# Fitting a minibinder to a Sphingobacterium DUF4890 protein

The surface this binder covers is mostly helical, with exposed aromatic and aliphatic side chains set among arginines, lysines and acidic residues. It belongs to a DUF4890 domain-containing protein from an unclassified Sphingobacterium, and the binder is a four-helix design of 69 residues.

Target sequence: MMVRLKQVITTICLIWFACFVAQGQSRQERFEAIEKQKSAYITKQLKLTPAEAQRFFPLYNQYTKEIMDVKSQKNKRAADAGNSPRSNNFRGGQDIIEYDAKEVEIKKKYRGKFAEVLDQTRASRFFAIEQEFIKLLYKELDSRNKND

Starting binder sequence: SSLSDEEREELIDIALYILMYLGDDIDELAASAGDADSSALRMLKRAKKIMEANSDEFGDDFFKDFFNQ

Folding the sequences together gives this model.
Amino acid sequence: MMVRLKQVITTICLIWFACFVAQGQSRQERFEAIEKQKSAYITKQLKLTPAEAQRFFPLYNQYTKEIMDVKSQKNKRAADAGNSPRSNNFRGGQDIIEYDAKEVEIKKKYRGKFAEVLDQTRASRFFAIEQEFIKLLYKELDSRNKND
Amino acid sequence: SSLSDEEREELIDIALYILMYLGDDIDELAASAGDADSSALRMLKRAKKIMEANSDEFGDDFFKDFFNQ
Repeated sequence: MMVRLKQVITTICLIWFACFVAQGQSRQERFEAIEKQKSAYITKQLKLTPAEAQRFFPLYNQYTKEIMDVKSQKNKRAADAGNSPRSNNFRGGQDIIEYDAKEVEIKKKYRGKFAEVLDQTRASRFFAIEQEFIKLLYKELDSRNKND
Repeated sequence: SSLSDEEREELIDIALYILMYLGDDIDELAASAGDADSSALRMLKRAKKIMEANSDEFGDDFFKDFFNQ
């Protein structure tokens, strides 16, 4: 009787954990799939060799983390400014410009780091390739949503 | 043909991914893509409303956890 009760409790806990993980994995899995497609697109467009990819993608990951930290802070400041009755005259605009300046500084820093492992031309092209990938996602969204 | 619930969730997630990179610059992307009144622009605006309505779920920790790898 005690063994069956412990098995039931253990099974219930595992079901709860699996449901939670599956729900988080569904959206996280989709974002991971998009990032995998982005990495494949970058590899193809920059014609990365396997050795270059091994050196490039750790730097790309660091770059992405820094850029997303700044974008997250920018979005939070913009939302706070929009919710305030006093918003829009003054500090919200300056805060947004300062975050845009930080993004440019990060891009310049990583352009240098990418050039060290690739070359100057491909390091600069990376930023256009990233924008082109987002445009491809936008066009895919448009095509798949056309009938809705 | 109508979208299934799973297809709609996939499209919403693609839209959320795009918004993560663009923030408020949706109109610039639409202009660059040559679309004046596209279903993608409508879906991005719809996804933005979902993010705003669920701000606790889509806070900084959600996107940071994803890119922390």

Every structure here is a computer model, and every effect on binding is predicted from those models rather than measured. Each step mutates the binder, working from the running best, which at first is the starting design.

## Helix 2, helix 3 and the loop between them

What happens on changing alanine 33 to isoleucine? Predicted binding stays about the same, and the starting design remains the running best. This helix 2 residue rests against the target's Tyr138 either way, so the larger side chain finds no new partner.

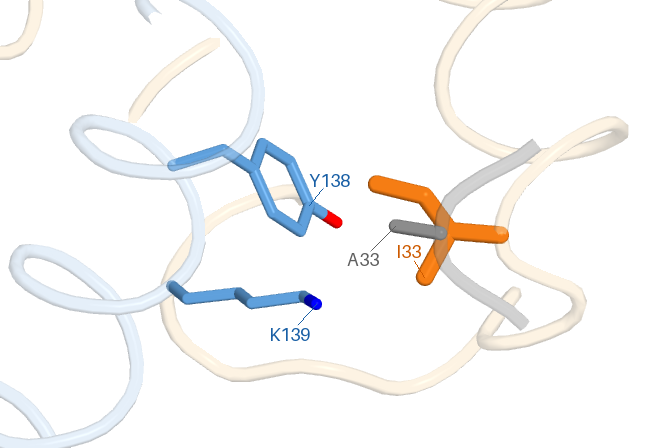
Alanine 33 to isoleucine beside the target's Tyr138 and Lys139, with the old side chain in gray, the new one in orange and target residues in blue. These views use one predicted model apiece and draw its polar contacts as dashes; the text counts only contacts that most of the models share.

What about aspartate 35 to methionine, methionine 43 to leucine and leucine 44 to isoleucine? Together they are predicted to strengthen binding, and all three enter the running best.

In the loop, Asp35 holds a negative charge near the target's Asp142. Met35 instead lies against that residue, keeps the contact with the target's Tyr138 and adds a backbone hydrogen bond to it. On helix 3, Leu43 reaches the target's Asn145 as well as Leu141, while Ile44 keeps the same partners. Relief of charge repulsion is a plausible explanation, though no single mutation can take the credit.

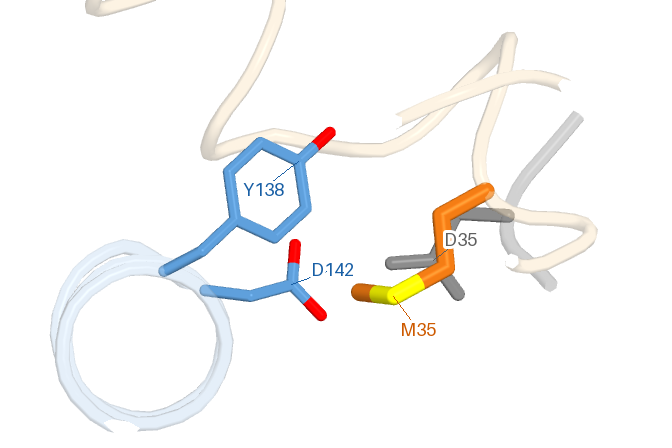
Aspartate 35 to methionine, with the target's Tyr138 and Asp142.

How does the same loop take serine 38 to glutamate? This is predicted to weaken binding, so serine stays. Its hydrogen bond to the target's Tyr138 disappears, and glutamate makes no lasting contact in return. Nearby, the binder's Ser39 loses backbone hydrogen bonds with the target's Asp142, and the binder's Asp37 ends up near that like charge, suggesting a wider disturbance of the loop.

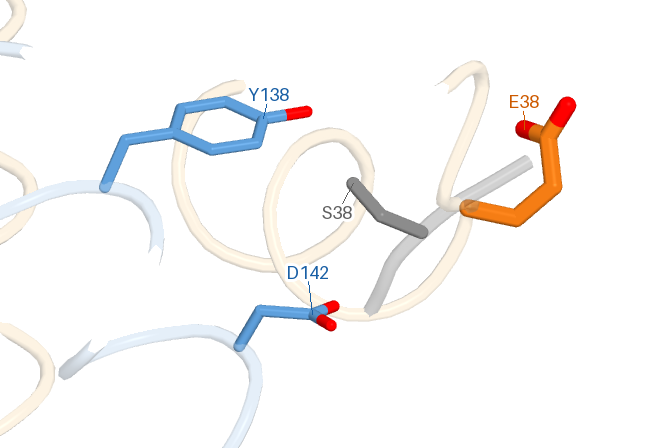
Serine 38 to glutamate, with the target's Tyr138 and Asp142.

## Helices 4 and 1 and their neighbors

Does changing phenylalanine 67 to tyrosine matter? It makes little difference to predicted binding and is not kept. On helix 4, phenylalanine touches the target's Glu35, Thr64 and Met68, whereas tyrosine touches Met68 and Asp69. Either ring seems able to cover the methionine.

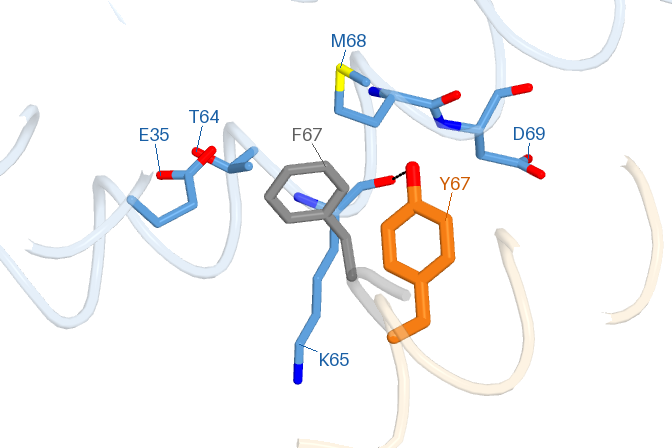
Phenylalanine 67 to tyrosine, with the target's Glu35, Thr64, Met68 and Asp69.

What comes of isoleucine 14 to alanine, methionine 35 to leucine and lysine 64 to aspartate? The combination is predicted to impair binding and is dropped. On helix 1, Ala14 only grazes the target's Leu141, where isoleucine sits firmly. Leu35 lacks methionine's backbone hydrogen bond to the target's Tyr138 and its contact with Asp142. On helix 4, reversing the charge at position 64 removes a salt bridge to the target's Asp69. Any of these losses could contribute.

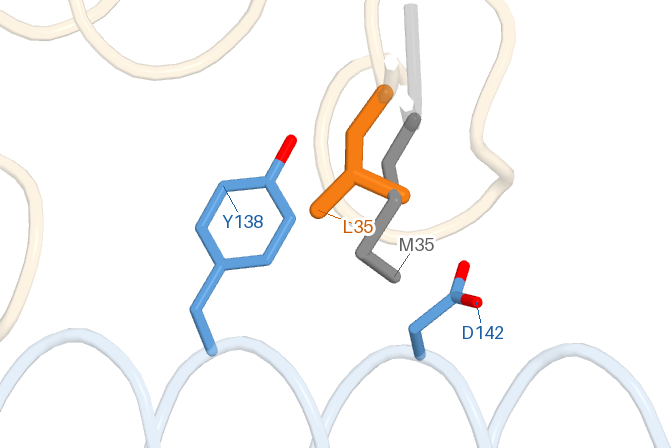
Methionine 35 to leucine, with the target's Tyr138 and Asp142.

And tyrosine 21 to serine, on helix 1? Predicted binding is essentially unchanged, and the running best keeps tyrosine. Serine still meets the target's Ile134 but gives up Met68, Glu130 and a backbone hydrogen bond to Lys71. The contacts do not explain why losing so much costs so little.

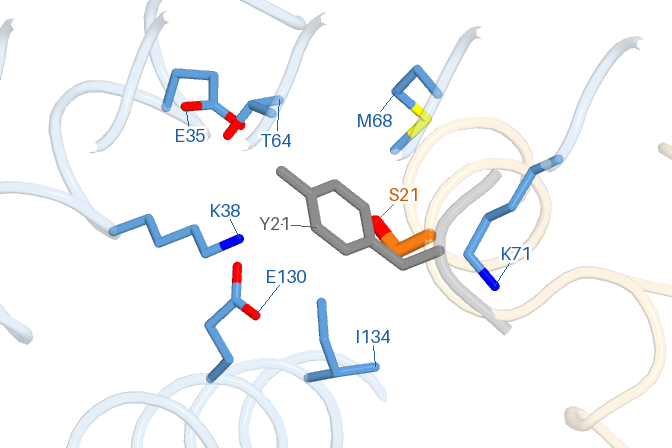
Tyrosine 21 to serine, with target residues including Met68, Lys71, Glu130 and Ile134.

## Around the target's Tyr138 and Leu141

How do leucine 11 to methionine, methionine 35 to valine and isoleucine 44 to valine fare? They are predicted to weaken binding, and none is carried forward. On helix 1, Met11 retains leucine's contacts with the target's Leu141, Arg144 and Asn145. Val35, however, has no stable partner, and Val44 no longer reaches the target's Leu141. The valines may be too short for this patch, although the step does not isolate them.

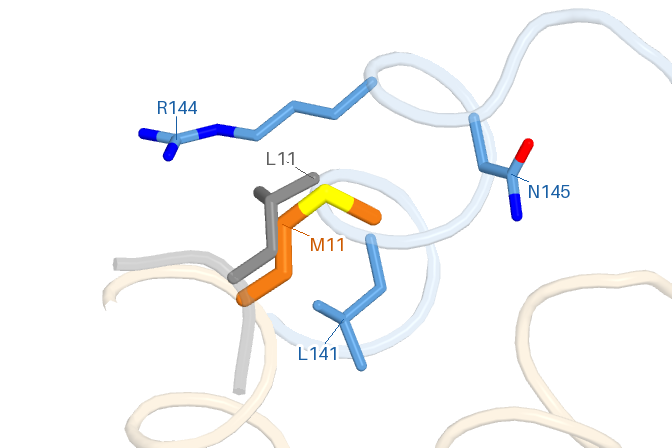
Leucine 11 to methionine, with the target's Leu141, Arg144 and Asn145.

What does alanine 40 to valine do? It is predicted to weaken binding greatly, so alanine stays. Both residues sit on helix 3 against the target's Tyr138, Leu141 and Asp142. With valine, binder positions 39 and 40 lose backbone hydrogen bonds to Asp142, and the binder's Met35 loses its own to Tyr138. The branched side chain probably keeps the backbone from approaching closely enough.

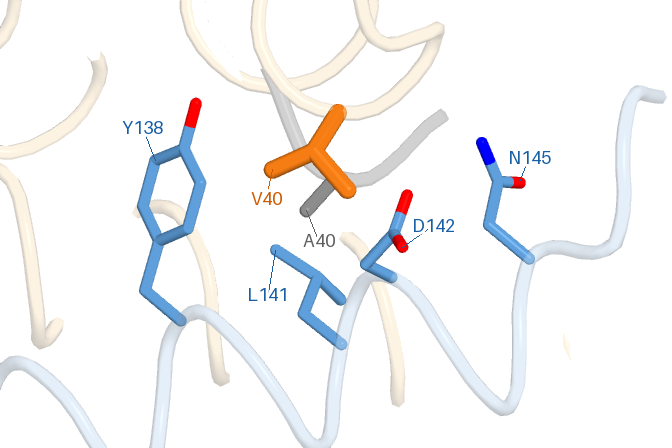
Alanine 40 to valine, with the target's Tyr138, Leu141, Asp142 and Asn145.

## Along helix 1

What follows from tyrosine 17 to valine, isoleucine 18 to glycine and asparagine 68 to glutamine? This set is predicted to impair binding severely and is discarded. In the running best, Tyr17 lies against the target's Phe31, Ile34 and Leu137 and hydrogen bonds to Glu35, while Ile18 meets the target's Leu137 and Tyr138. Asn68, in the binder's tail, only brushes the target's Lys65.

The mutant cannot be placed reliably on the target, so its contacts are unknown. Lost hydrophobic bulk and a helix loosened by glycine are reasonable guesses.

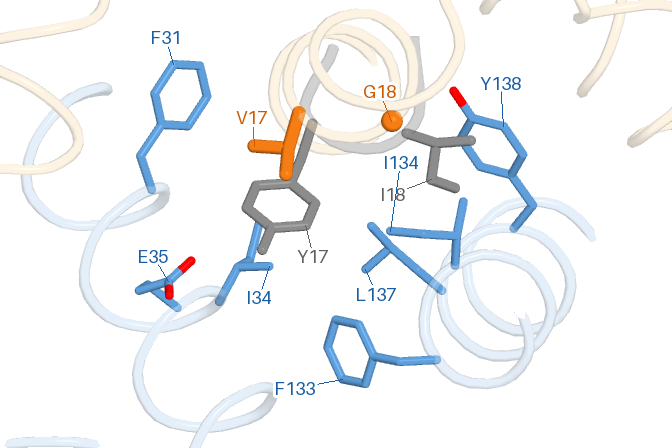
Tyrosine 17 to valine and isoleucine 18 to glycine, with target residues including Phe31, Glu35, Leu137 and Tyr138.

How about isoleucine 18 to proline, leucine 22 to alanine and leucine 41 to isoleucine? These are predicted to weaken binding sharply, leaving the running best as it is. Pro18 touches the target's Ile134 and Tyr138 but leaves Leu137. Ala22 loses leucine's contact with the target's Ile134, while Ile41 on helix 3 settles more fully against the target's Tyr138. Proline lacks the amide hydrogen that a helix uses for bonding, so it may, like glycine, unsettle helix 1.

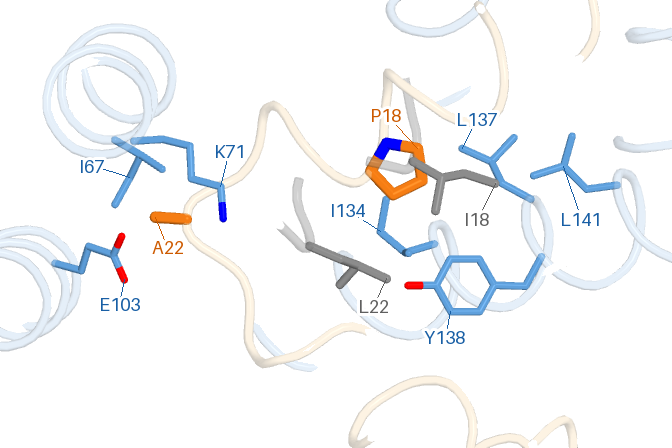
Isoleucine 18 to proline and leucine 22 to alanine, with target residues including Lys71, Ile134, Leu137 and Tyr138.

Where do glutamate 9 to tyrosine, leucine 16 to glycine and glutamine 69 to asparagine lead? The trio is predicted to impair binding and is set aside. Position 9 skims the target's Arg30 either way. Gly16 gives up most of leucine's contact with the target's Arg27 and Phe31, and the terminal Asn69 loses a hydrogen bond to the target's Gln28. Removing a packed side chain from helix 1 is a likely part of the cost.

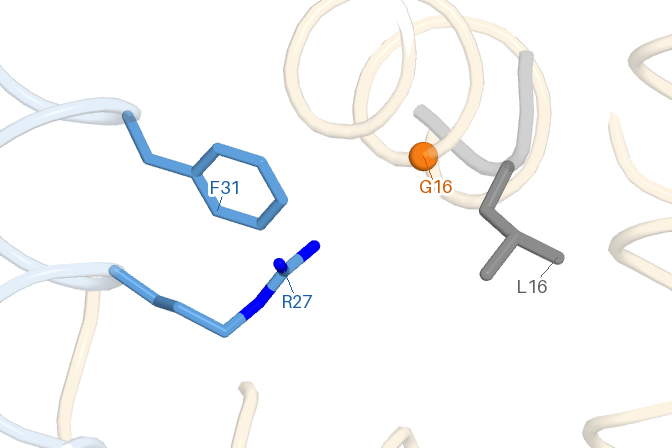
Leucine 16 to glycine, with the target's Arg27 and Phe31.

## The rim and the target's arginines

What is the effect of leucine 3 to lysine, leucine 29 to serine and glutamine 69 to asparagine? Predicted binding holds about level, and the mutations are not adopted. Near the binder's N terminus, Lys3 turns a glancing contact into a hydrogen bond with the backbone of the target's Arg144, plus packing against Asn145 and Asp148. On helix 2, Ser29 lets go of the target's Lys135 and Tyr138, and Asn69 again loses the bond to the target's Gln28. Gains and losses may cancel, or each may be small.

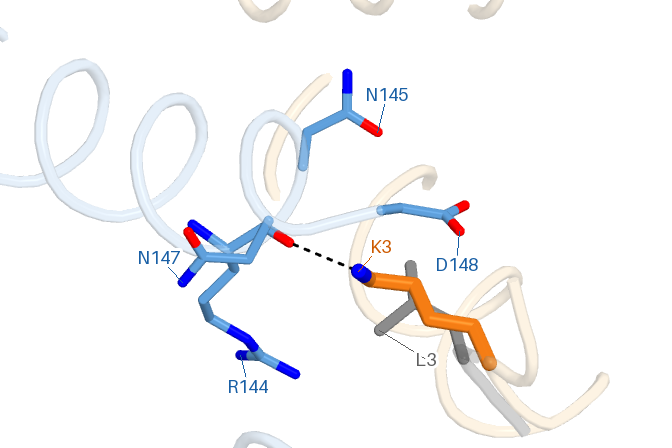
Leucine 3 to lysine, with the target's Arg144, Asn145, Asn147 and Asp148.

Does alanine 53 to glutamate shift anything? No appreciable change in binding is predicted, and alanine stays. Neither side chain at this helix 3 position makes steady contact with the target, which fits the result.

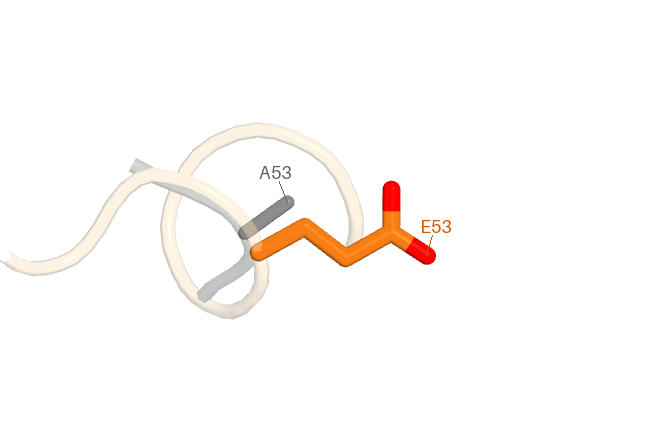
Alanine 53 to glutamate, with no target residue near enough to draw.

What of glutamate 6 to arginine, aspartate 13 to serine and leucine 29 to arginine? They are predicted to weaken binding and are left behind. On helix 1, position 6 remains marginal, but Ser13 cannot form aspartate's salt bridges to the target's Arg27 and Arg30. Arg29 trades leucine's packing for a salt bridge to the target's Asp100, close to its positive Lys71 and Lys74. All three mutations make the binder more positive, which probably suits these basic surroundings poorly.

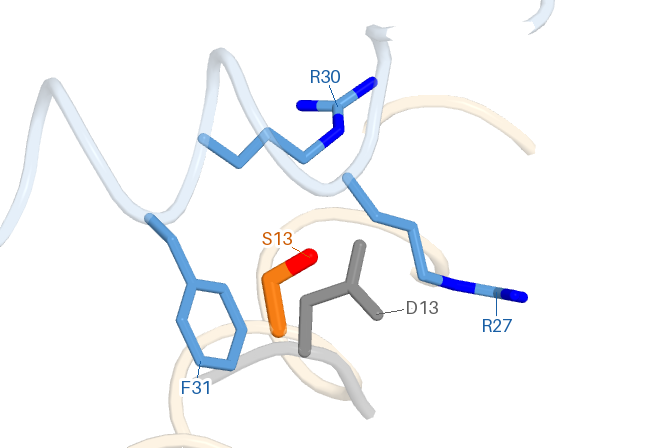
Aspartate 13 to serine, with the target's Arg27, Arg30 and Phe31.

How does helix 1 respond to changing glutamate 10 to tyrosine? The mutation is predicted to impair binding, so glutamate remains. Both side chains lie against the target's Arg30, but only glutamate forms a salt bridge with its Arg144. With no other mutation involved, this points to the value of that charge pair.

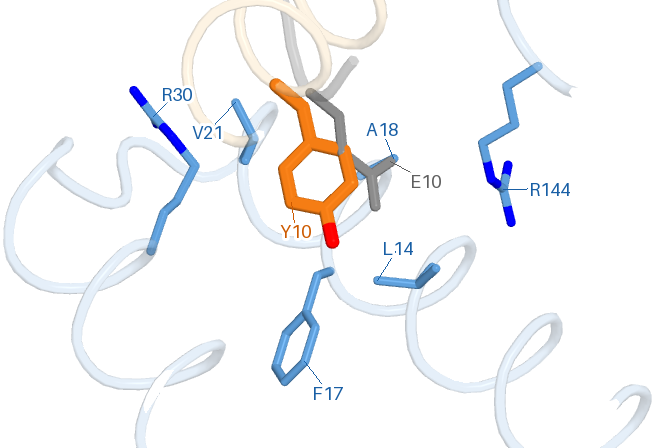
Glutamate 10 to tyrosine, with target residues including Arg30 and Arg144.

## Facing the target's Lys135 to Asp142

What results from serine 38 to glutamate, alanine 40 to serine and aspartate 60 to proline? Binding is predicted to be much the same, and the running best stands. Glu38 again loses the hydrogen bond to the target's Tyr138. Ser40 gives up packing against the target's Tyr138 and Leu141 but hydrogen bonds to Asp142, while Pro60, in the loop before helix 4, leaves the target's Lys76. Since Glu38 alone is predicted to weaken binding, one or both of its companions apparently compensate.

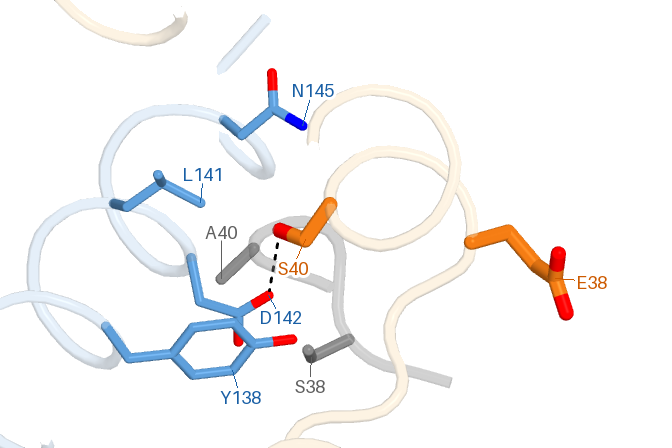
Alanine 40 to serine and serine 38 to glutamate, with the target's Tyr138, Leu141, Asp142 and Asn145.

What happens on changing alanine 33 to isoleucine in the current running best? It is predicted to improve binding and is kept. Here alanine has no steady partner, whereas isoleucine spans the target's Lys135, Tyr138 and Lys139, presumably using the lysines' hydrocarbon stems. In the starting design, the same mutation reaches only Tyr138 and leaves predicted binding level. The mutations at binder positions 35, 43 and 44 may have altered how helix 2 sits.

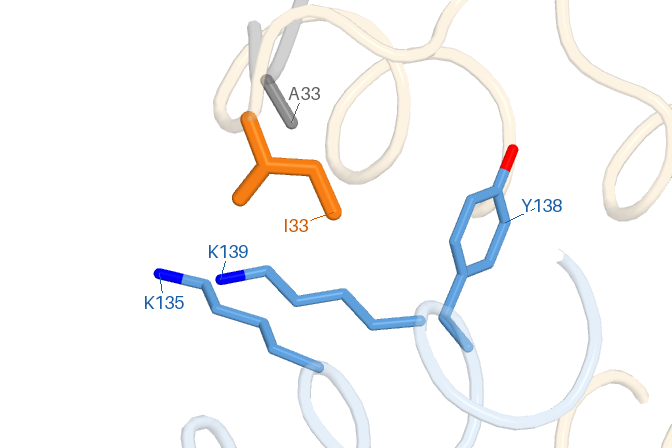
Alanine 33 to isoleucine, with the target's Lys135, Tyr138 and Lys139.

## The whole interface

The best design overall carries alanine 33 to isoleucine, aspartate 35 to methionine, methionine 43 to leucine and leucine 44 to isoleucine. Together they are predicted to strengthen binding greatly over the start, and the interface is modelled with confidence.

Final binder sequence: SSLSDEEREELIDIALYILMYLGDDIDELAASIGMADSSALRLIKRAKKIMEANSDEFGDDFFKDFFNQ

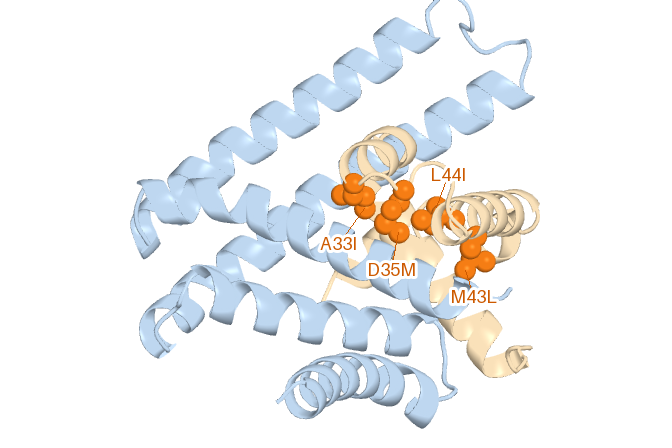
The final complex, with the target in pale blue, the binder in pale orange and side chains that differ from the start as orange spheres.

The predictions favor hydrophobic cover around the target's Tyr138 and Leu141, supplied by the binder's Ile14, Ile18, Ile33, Met35, Leu43 and Ile44. Beside the target's Asp142, they favor an uncharged residue at binder position 35, a hydrogen-bonding serine at 38 and a small side chain at 40, where alanine fits and serine is tolerated in one combination.

On helix 1, the favored designs keep acidic Glu10 and Asp13 facing the target's arginines, with bulky Leu16 and Tyr17 nearby. On helix 4, they keep an aromatic ring at position 67 against the target's Met68, and Lys64 paired with the target's Asp69. Binder positions 21 and 53 look more forgiving.

The predictions argue against valine at binder position 40, glutamate alone at 38 and losing the acid at 10. They also disfavor glycine or proline within helix 1 and shorter side chains at 14, 35 and 44, though that evidence comes only from mutations made in groups.